User: What surface of the target does this small helical binder cover? The target is an ACB domain-containing protein from Streptomyces.

Target sequence: MSVGLDNPEFAQAAENIKRLTDTPDTDTRLKLYAYFQQAIIGDASTHAPAGTLDFAAKAKWHAWNEVRGMDQSEATLKYIELAKAVLQR

Starting binder: ESPQLRIILWFLEVLQRDGDPGNPERQARTFRRMIRILEREPRLSDRERRAYRALQRLLAEAEREIRAQ

Predicted complex (target, then binder):
Amino acid sequence: MSVGLDNPEFAQAAENIKRLTDTPDTDTRLKLYAYFQQAIIGDASTHAPAGTLDFAAKAKWHAWNEVRGMDQSEATLKYIELAKAVLQR
Amino acid sequence: ESPQLRIILWFLEVLQRDGDPGNPERQARTFRRMIRILEREPRLSDRERRAYRALQRLLAEAEREIRAQ
Repeated sequence: MSVGLDNPEFAQAAENIKRLTDTPDTDTRLKLYAYFQQAIIGDASTHAPAGTLDFAAKAKWHAWNEVRGMDQSEATLKYIELAKAVLQR
Repeated sequence: ESPQLRIILWFLEVLQRDGDPGNPERQARTFRRMIRILEREPRLSDRERRAYRALQRLLAEAEREIRAQ
């Protein structure tokens, strides 16, 4: 099975999420972000963003870090699954 | 047009908006792969050419960080 960039279903799911006008709740958006990053890059950095700073960036890093160790094929499937559930709301 | 190209463009929009605190070795691997995908396309739009140049800069940055470790 293709992962991340090589998976046409992942690409279509990401496109459909990008085009949403009725955005899902914050927790769901953070999970989508986390699976997206894990599927494309893999693990987050070992350190959360520093400074006095951007709570949104910290929240995104924490969500991404919670899926640390998930391989790219699993992250690809999790993204697709969650995206489909969101699009069926 | 191609699903891979659309994901590359979307990924760069997310990166530009949010920054990328990812591991530099994983970043470099990802950027190299995206560059290879773009290099195999027979034609690139202006937006895709800008993405290609951005990825080249990002890769150079990641490679410098790897050397600094």

Reply: It covers a hydrophobic patch formed by the target's L5, A11, Y33, F36, I40 and I41, bordered by charged residues such as D6, E15, K18 and K60 and by the loop from G42 to S45. The binder meets it with its first two helices and the loop between them. All structures and binding changes here are computational predictions, not observations.

User: Each trial is compared with the incumbent, the best design so far. Does G22S, in the binder's loop, make it a weaker binder?

Reply: Yes, it is predicted to be weaker. Glycine only grazes the target's S45 and W64, while serine rests against W64. That contact doesn't explain the loss, but the loop may need glycine's backbone freedom.

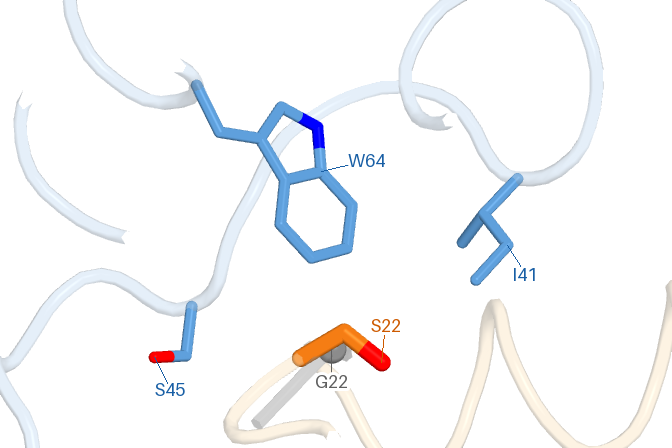
G22S near the target's I41, S45 and W64, with the old side chain gray, the new one orange and target residues blue. The close-ups each come from a single predicted structure, whose polar contacts are dashed; the text follows the consensus of the predictions, so the two can differ.

User: Would F11Y, in the first helix, be a step backward?

Reply: Yes, modelled binding worsens. Phenylalanine lies against the target's F36, I40 and I41, and tyrosine loses F36. Its hydroxyl probably sits poorly among these nonpolar side chains.

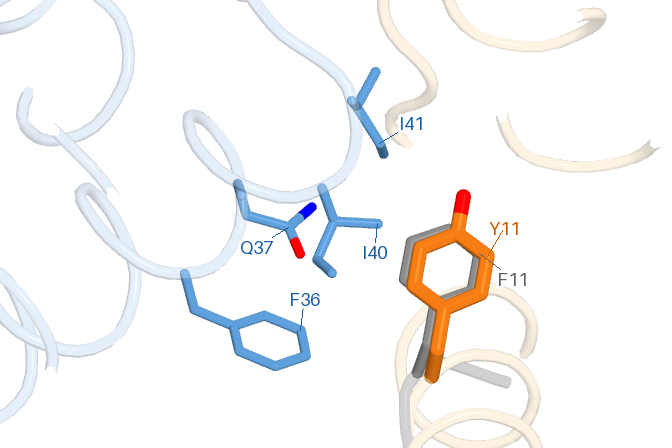
F11Y with the target's F36, Q37, I40 and I41.

User: Would the binder bind better or worse after W10I, in the same helix?

Reply: Better, the prediction says, and this becomes the incumbent. Tryptophan touches the target's K18 and F36; isoleucine keeps F36 and trades K18 for A14 and E15. The smaller side chain may let the helices sit closer. Elsewhere, the binder's P3 and R33 gain contact with the target's P8 and L5 respectively, while its Q4 loses a hydrogen bond to the L5 backbone.

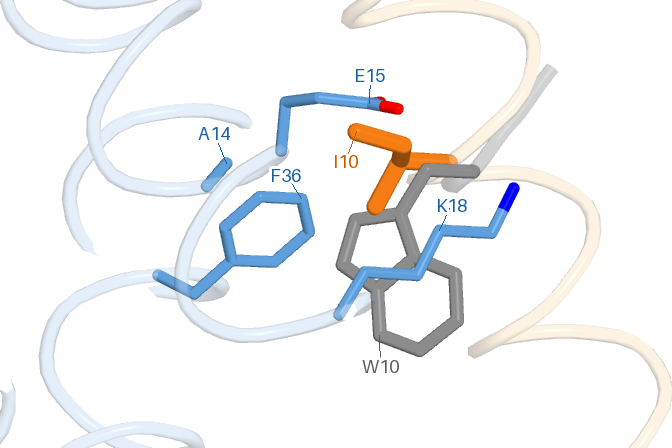
W10I with the target's A14, E15, K18 and F36.

User: Does R6E, early in that helix, weaken binding?

Reply: Yes, it is expected to. Arginine hydrogen-bonds to the target's Q12 and lies along E15. Glutamate loses both contacts and puts a negative charge near E15, which probably repels it.

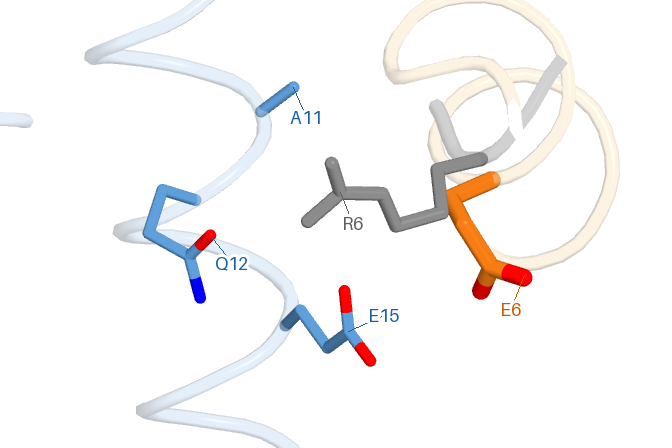
R6E with the target's A11, Q12 and E15.

User: Would G22H, in the loop, be a step backward?

Reply: Yes, computed binding worsens. Glycine brushes the target's S45 and W64, histidine only S45, and the binder's I10 loses contact with the target's E15. As with serine, a side chain here may disturb the loop's shape.

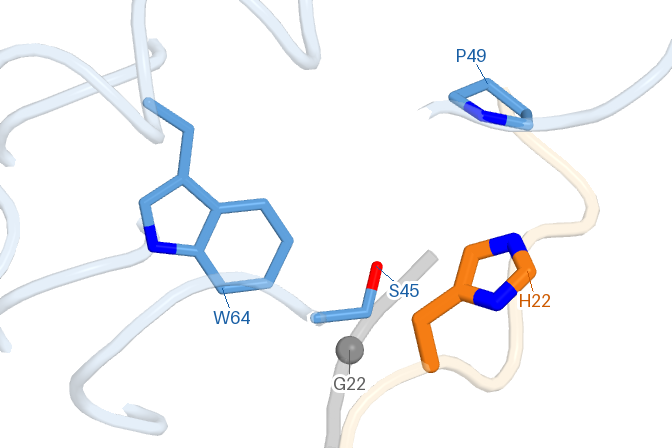
G22H with the target's S45, P49 and W64.

User: Is binding better or worse after N23R, next along the loop?

Reply: Worse, apparently, in the model. Asparagine skims the target's D43, A44 and S45. Arginine settles against S45 without forming a salt bridge to D43, and the binder's R26 gains contact with the target's I41. These contacts don't account for the decline.

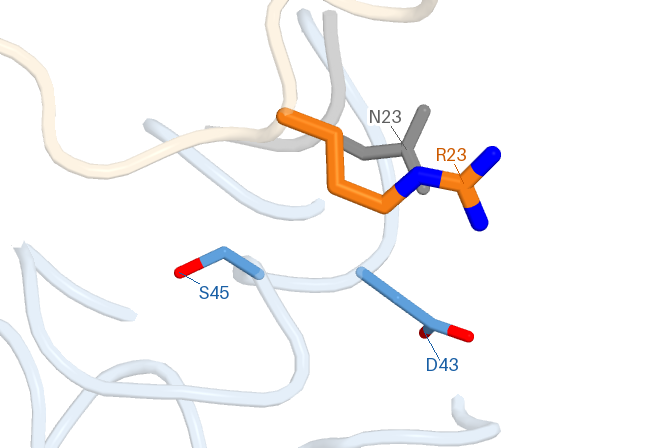
N23R with the target's D43 and S45.

User: Does I7F+N23S, changing the first helix and the loop, make a weaker binder?

Reply: Yes, far weaker by prediction. The binder's I7 nestles against the target's L5, F10 and A11, while its N23 is peripheral. With both replaced, no reliable bound arrangement emerges, and this trial alone cannot apportion the blame.

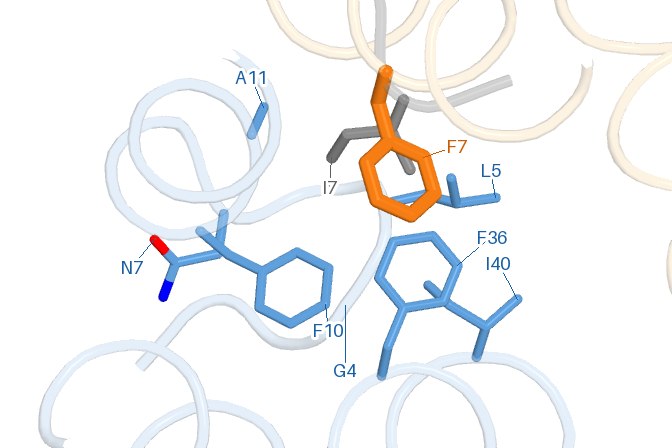
I7F with the target's G4, L5, N7, F10, A11, F36 and I40.

User: Would I7F alone be a step backward?

Reply: Yes, a large one in the model, which again cannot place the binder with confidence. Phenylalanine is therefore enough to cause the loss, and the effect of N23S stays unknown. The ring is probably too bulky for the space beside the target's L5, F10 and A11.

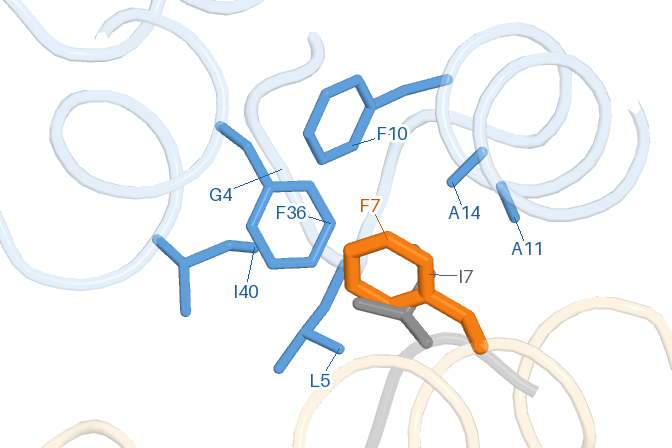
I7F with the target's G4, L5, F10, A11, A14, F36 and I40.

User: Would binding be better or worse after I10A+F11H, both in the first helix?

Reply: Predicted binding is much worse, with no trustworthy complex to inspect. The binder's I10 covers the target's A14, E15 and F36, and its F11 covers F36, I40 and I41. Shrinking one and making the other polar plausibly undermines the hydrophobic center, though neither effect is isolated.

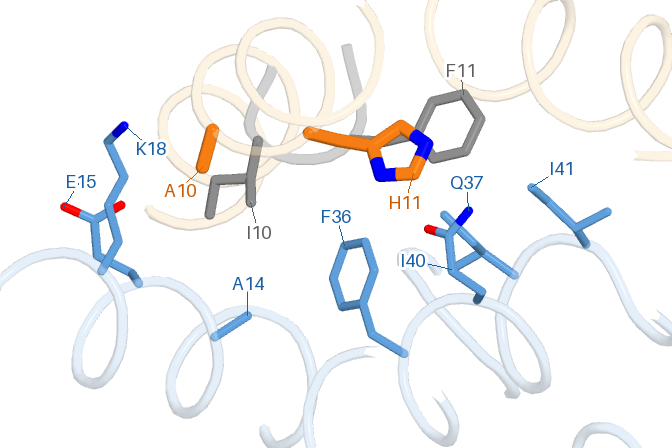
I10A+F11H with the target's A14, E15, K18, F36, Q37, I40 and I41.

User: Does P21T, in the loop, weaken the binder?

Reply: No, it is predicted to be stronger, and it takes over as the incumbent. Both residues hydrogen-bond through their backbone to the target's S45. Proline touches the target's W61 and W64, whereas threonine touches P49, and the binder's Q27 now reaches the target's I41. Releasing proline's backbone constraint may help the loop settle.

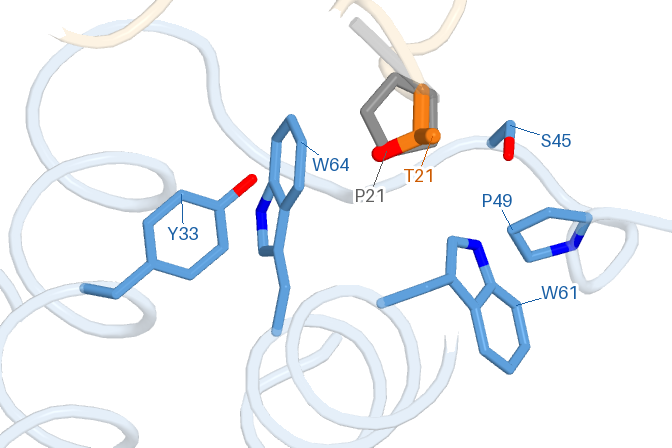
P21T with the target's Y33, S45, P49, W61 and W64.

User: Would R6Y, in the first helix, be a step backward?

Reply: Yes, computed binding worsens sharply. Arginine's hydrogen bond to the target's Q12 gives way to tyrosine leaning on E15. The binder's R47 also moves away from the like-charged K18 of the target, evidently without compensating. Together with R6E, this suggests that a positive hydrogen-bond donor suits the spot.

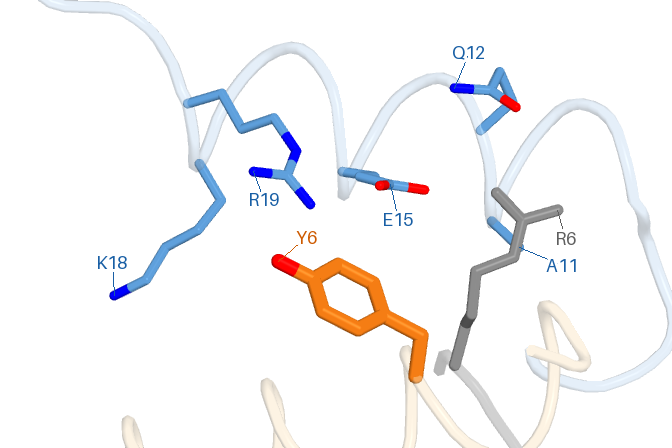
R6Y with the target's A11, Q12, E15, K18 and R19.

User: Is binding better or worse after I7L, one position along?

Reply: Better in the prediction, so I7L joins the incumbent. Isoleucine now touches the target's L5, F10, A11 and I40; leucine keeps these and adds F36. Branching farther from the backbone seems to give it reach without phenylalanine's bulk. The binder's Q4 regains its hydrogen bond to the target's L5 backbone, although its R6 loses the one to Q12.

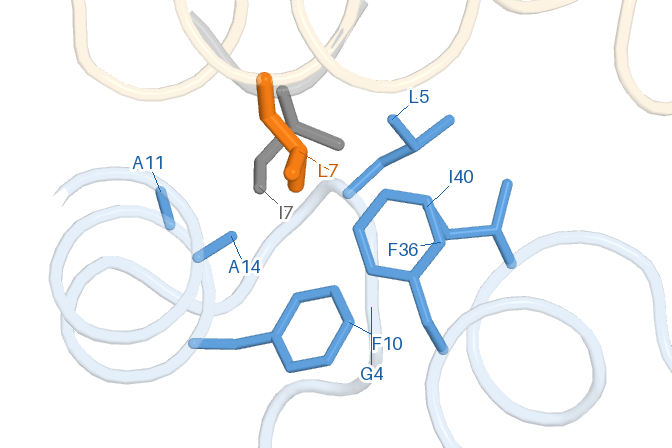
I7L with the target's G4, L5, F10, A11, A14, F36 and I40.

User: Does L7I+R33K, spanning the first and second helices, make a weaker binder?

Reply: Yes, a far weaker one is predicted. Isoleucine loses the target's F10, F36 and I40, holding L5 and A11 and picking up A14. Lysine keeps arginine's salt bridge with the target's D6 but lets go of L5. The previous trial suggests that the return to isoleucine costs something, but lysine's share is not isolated.

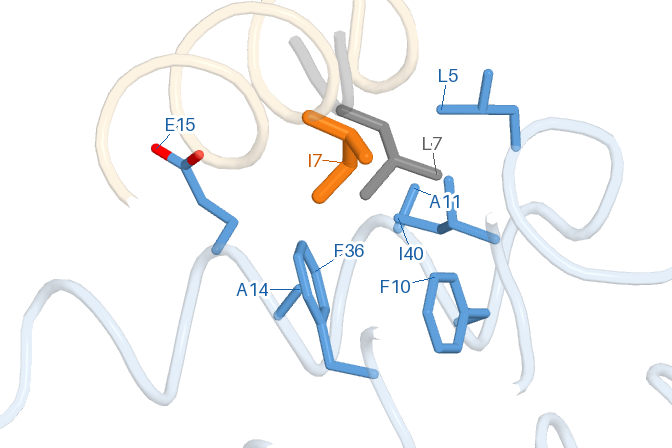
L7I with the target's L5, F10, A11, A14, E15, F36 and I40.

User: Would L7A be a step backward?

Reply: Yes, modelled binding falls steeply. Alanine retains only the target's A11, giving up L5, F10, F36 and I40, and probably leaves a cavity. The binder's R6 and T30 pick up the target's Q12 and I40 respectively, but that is not enough.

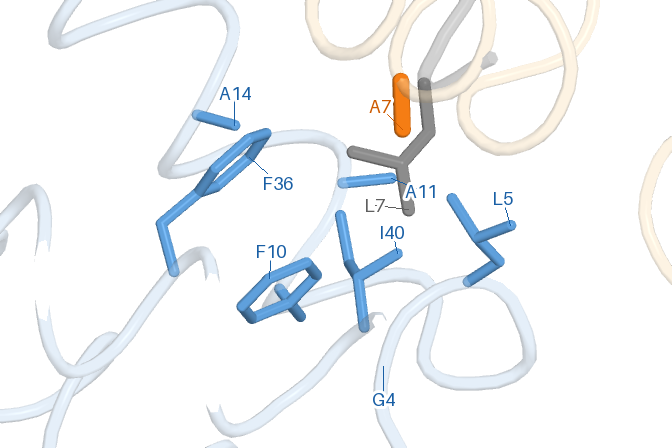
L7A with the target's G4, L5, F10, A11, A14, F36 and I40.

User: Would binding be better or worse after T21L+Q27M, in the loop and second helix?

Reply: Better, as computed, and both substitutions enter the incumbent. Leucine preserves threonine's backbone hydrogen bonds to the target's S45 and its contact with P49, then extends to A57, K60, W61 and W64. Methionine, like glutamine, rests on the target's I41, but is less polar. The binder's R26 loses its salt bridge with the target's D43. Added hydrophobic burial is a plausible cause of the gain, though neither substitution can be credited alone.

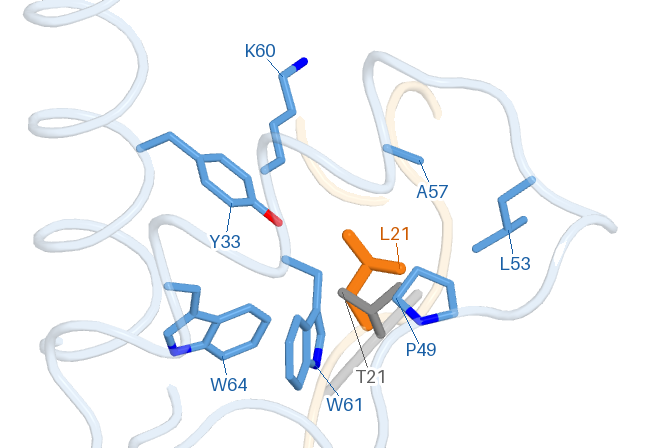
T21L with the target's Y33, P49, L53, A57, K60, W61 and W64.

User: Does N23D, in the loop, weaken binding?

Reply: No, predicted binding is essentially unchanged, and the incumbent stays. Both residues make a backbone-to-backbone hydrogen bond with the target's D43, which needs no particular side chain. The salt bridge from the binder's R26 to D43 returns without evident benefit.

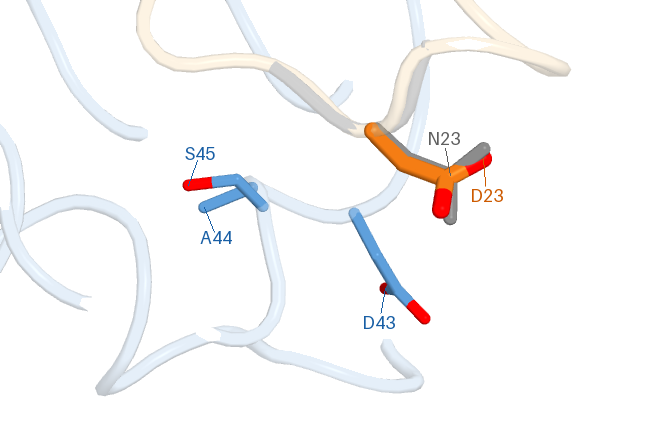
N23D with the target's D43, A44 and S45.

User: Would M34W, in the second helix, be a step backward?

Reply: Yes, the model predicts much worse binding. Methionine touches the target's L5, and tryptophan adds I40. However, the binder's L7 loses the target's F36, its R6 stops lying along the target's E15, and contacts near its N-terminus rearrange. The large ring may be levering the first helix out of position.

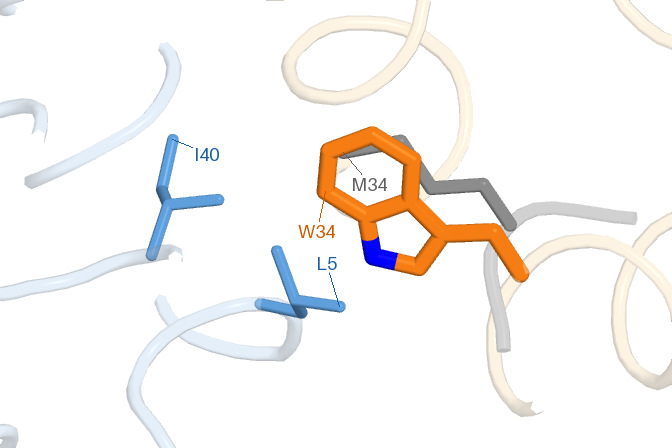
M34W with the target's L5 and I40.

User: Is binding better or worse after R26F, earlier in that helix?

Reply: Neither; it is expected to be similar, so the incumbent stands. Both side chains lie against the target's I41, G42 and D43, and the binder's R29 gains a hydrogen bond to the I41 backbone. Covering this edge seems not to require a positive charge.

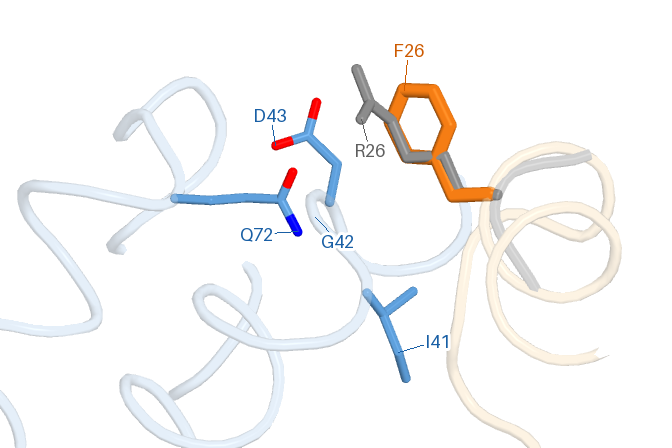
R26F with the target's I41, G42, D43 and Q72.

User: Which design is best overall?

Reply: The one carrying I7L+W10I+P21L+Q27M relative to the start. It is predicted to bind far better than the starting binder, and its interface is modelled with confidence.

Final binder: ESPQLRLILIFLEVLQRDGDLGNPERMARTFRRMIRILEREPRLSDRERRAYRALQRLLAEAEREIRAQ

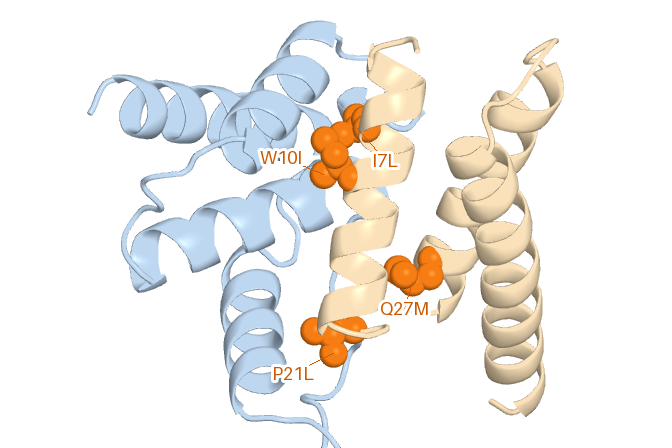
The final complex, with the target pale blue, the binder pale orange and side chains that differ from the start as orange spheres.

User: What does this target want from a binder?

Reply: The predictions favor closely fitted nonpolar side chains on the first helix: leucine at binder position 7, isoleucine at 10 and phenylalanine at 11, all converging on the target's F36. Position 7 is demanding, with both alanine and phenylalanine faring far worse. Position 10 prefers isoleucine to tryptophan, and 11 is better without a hydroxyl.

In the binder's loop, they favor glycine at 22 and leucine at 21, which reaches the target's W61 and W64 while its backbone holds S45. That leucine's support comes jointly with methionine at 27, against the target's I41.

Around the rim, they favor arginine at binder position 6, facing the target's E15, over glutamate or tyrosine. The best design also keeps salt bridges from its E13, D18 and R33 to the target's K18, K60 and D6 respectively, though none is tested alone. Binder position 26 tolerates phenylalanine, and 23 accepts aspartate but fares worse with arginine. At 34, the predictions favor methionine over tryptophan: extra bulk there adds a contact but appears to unseat more valuable ones.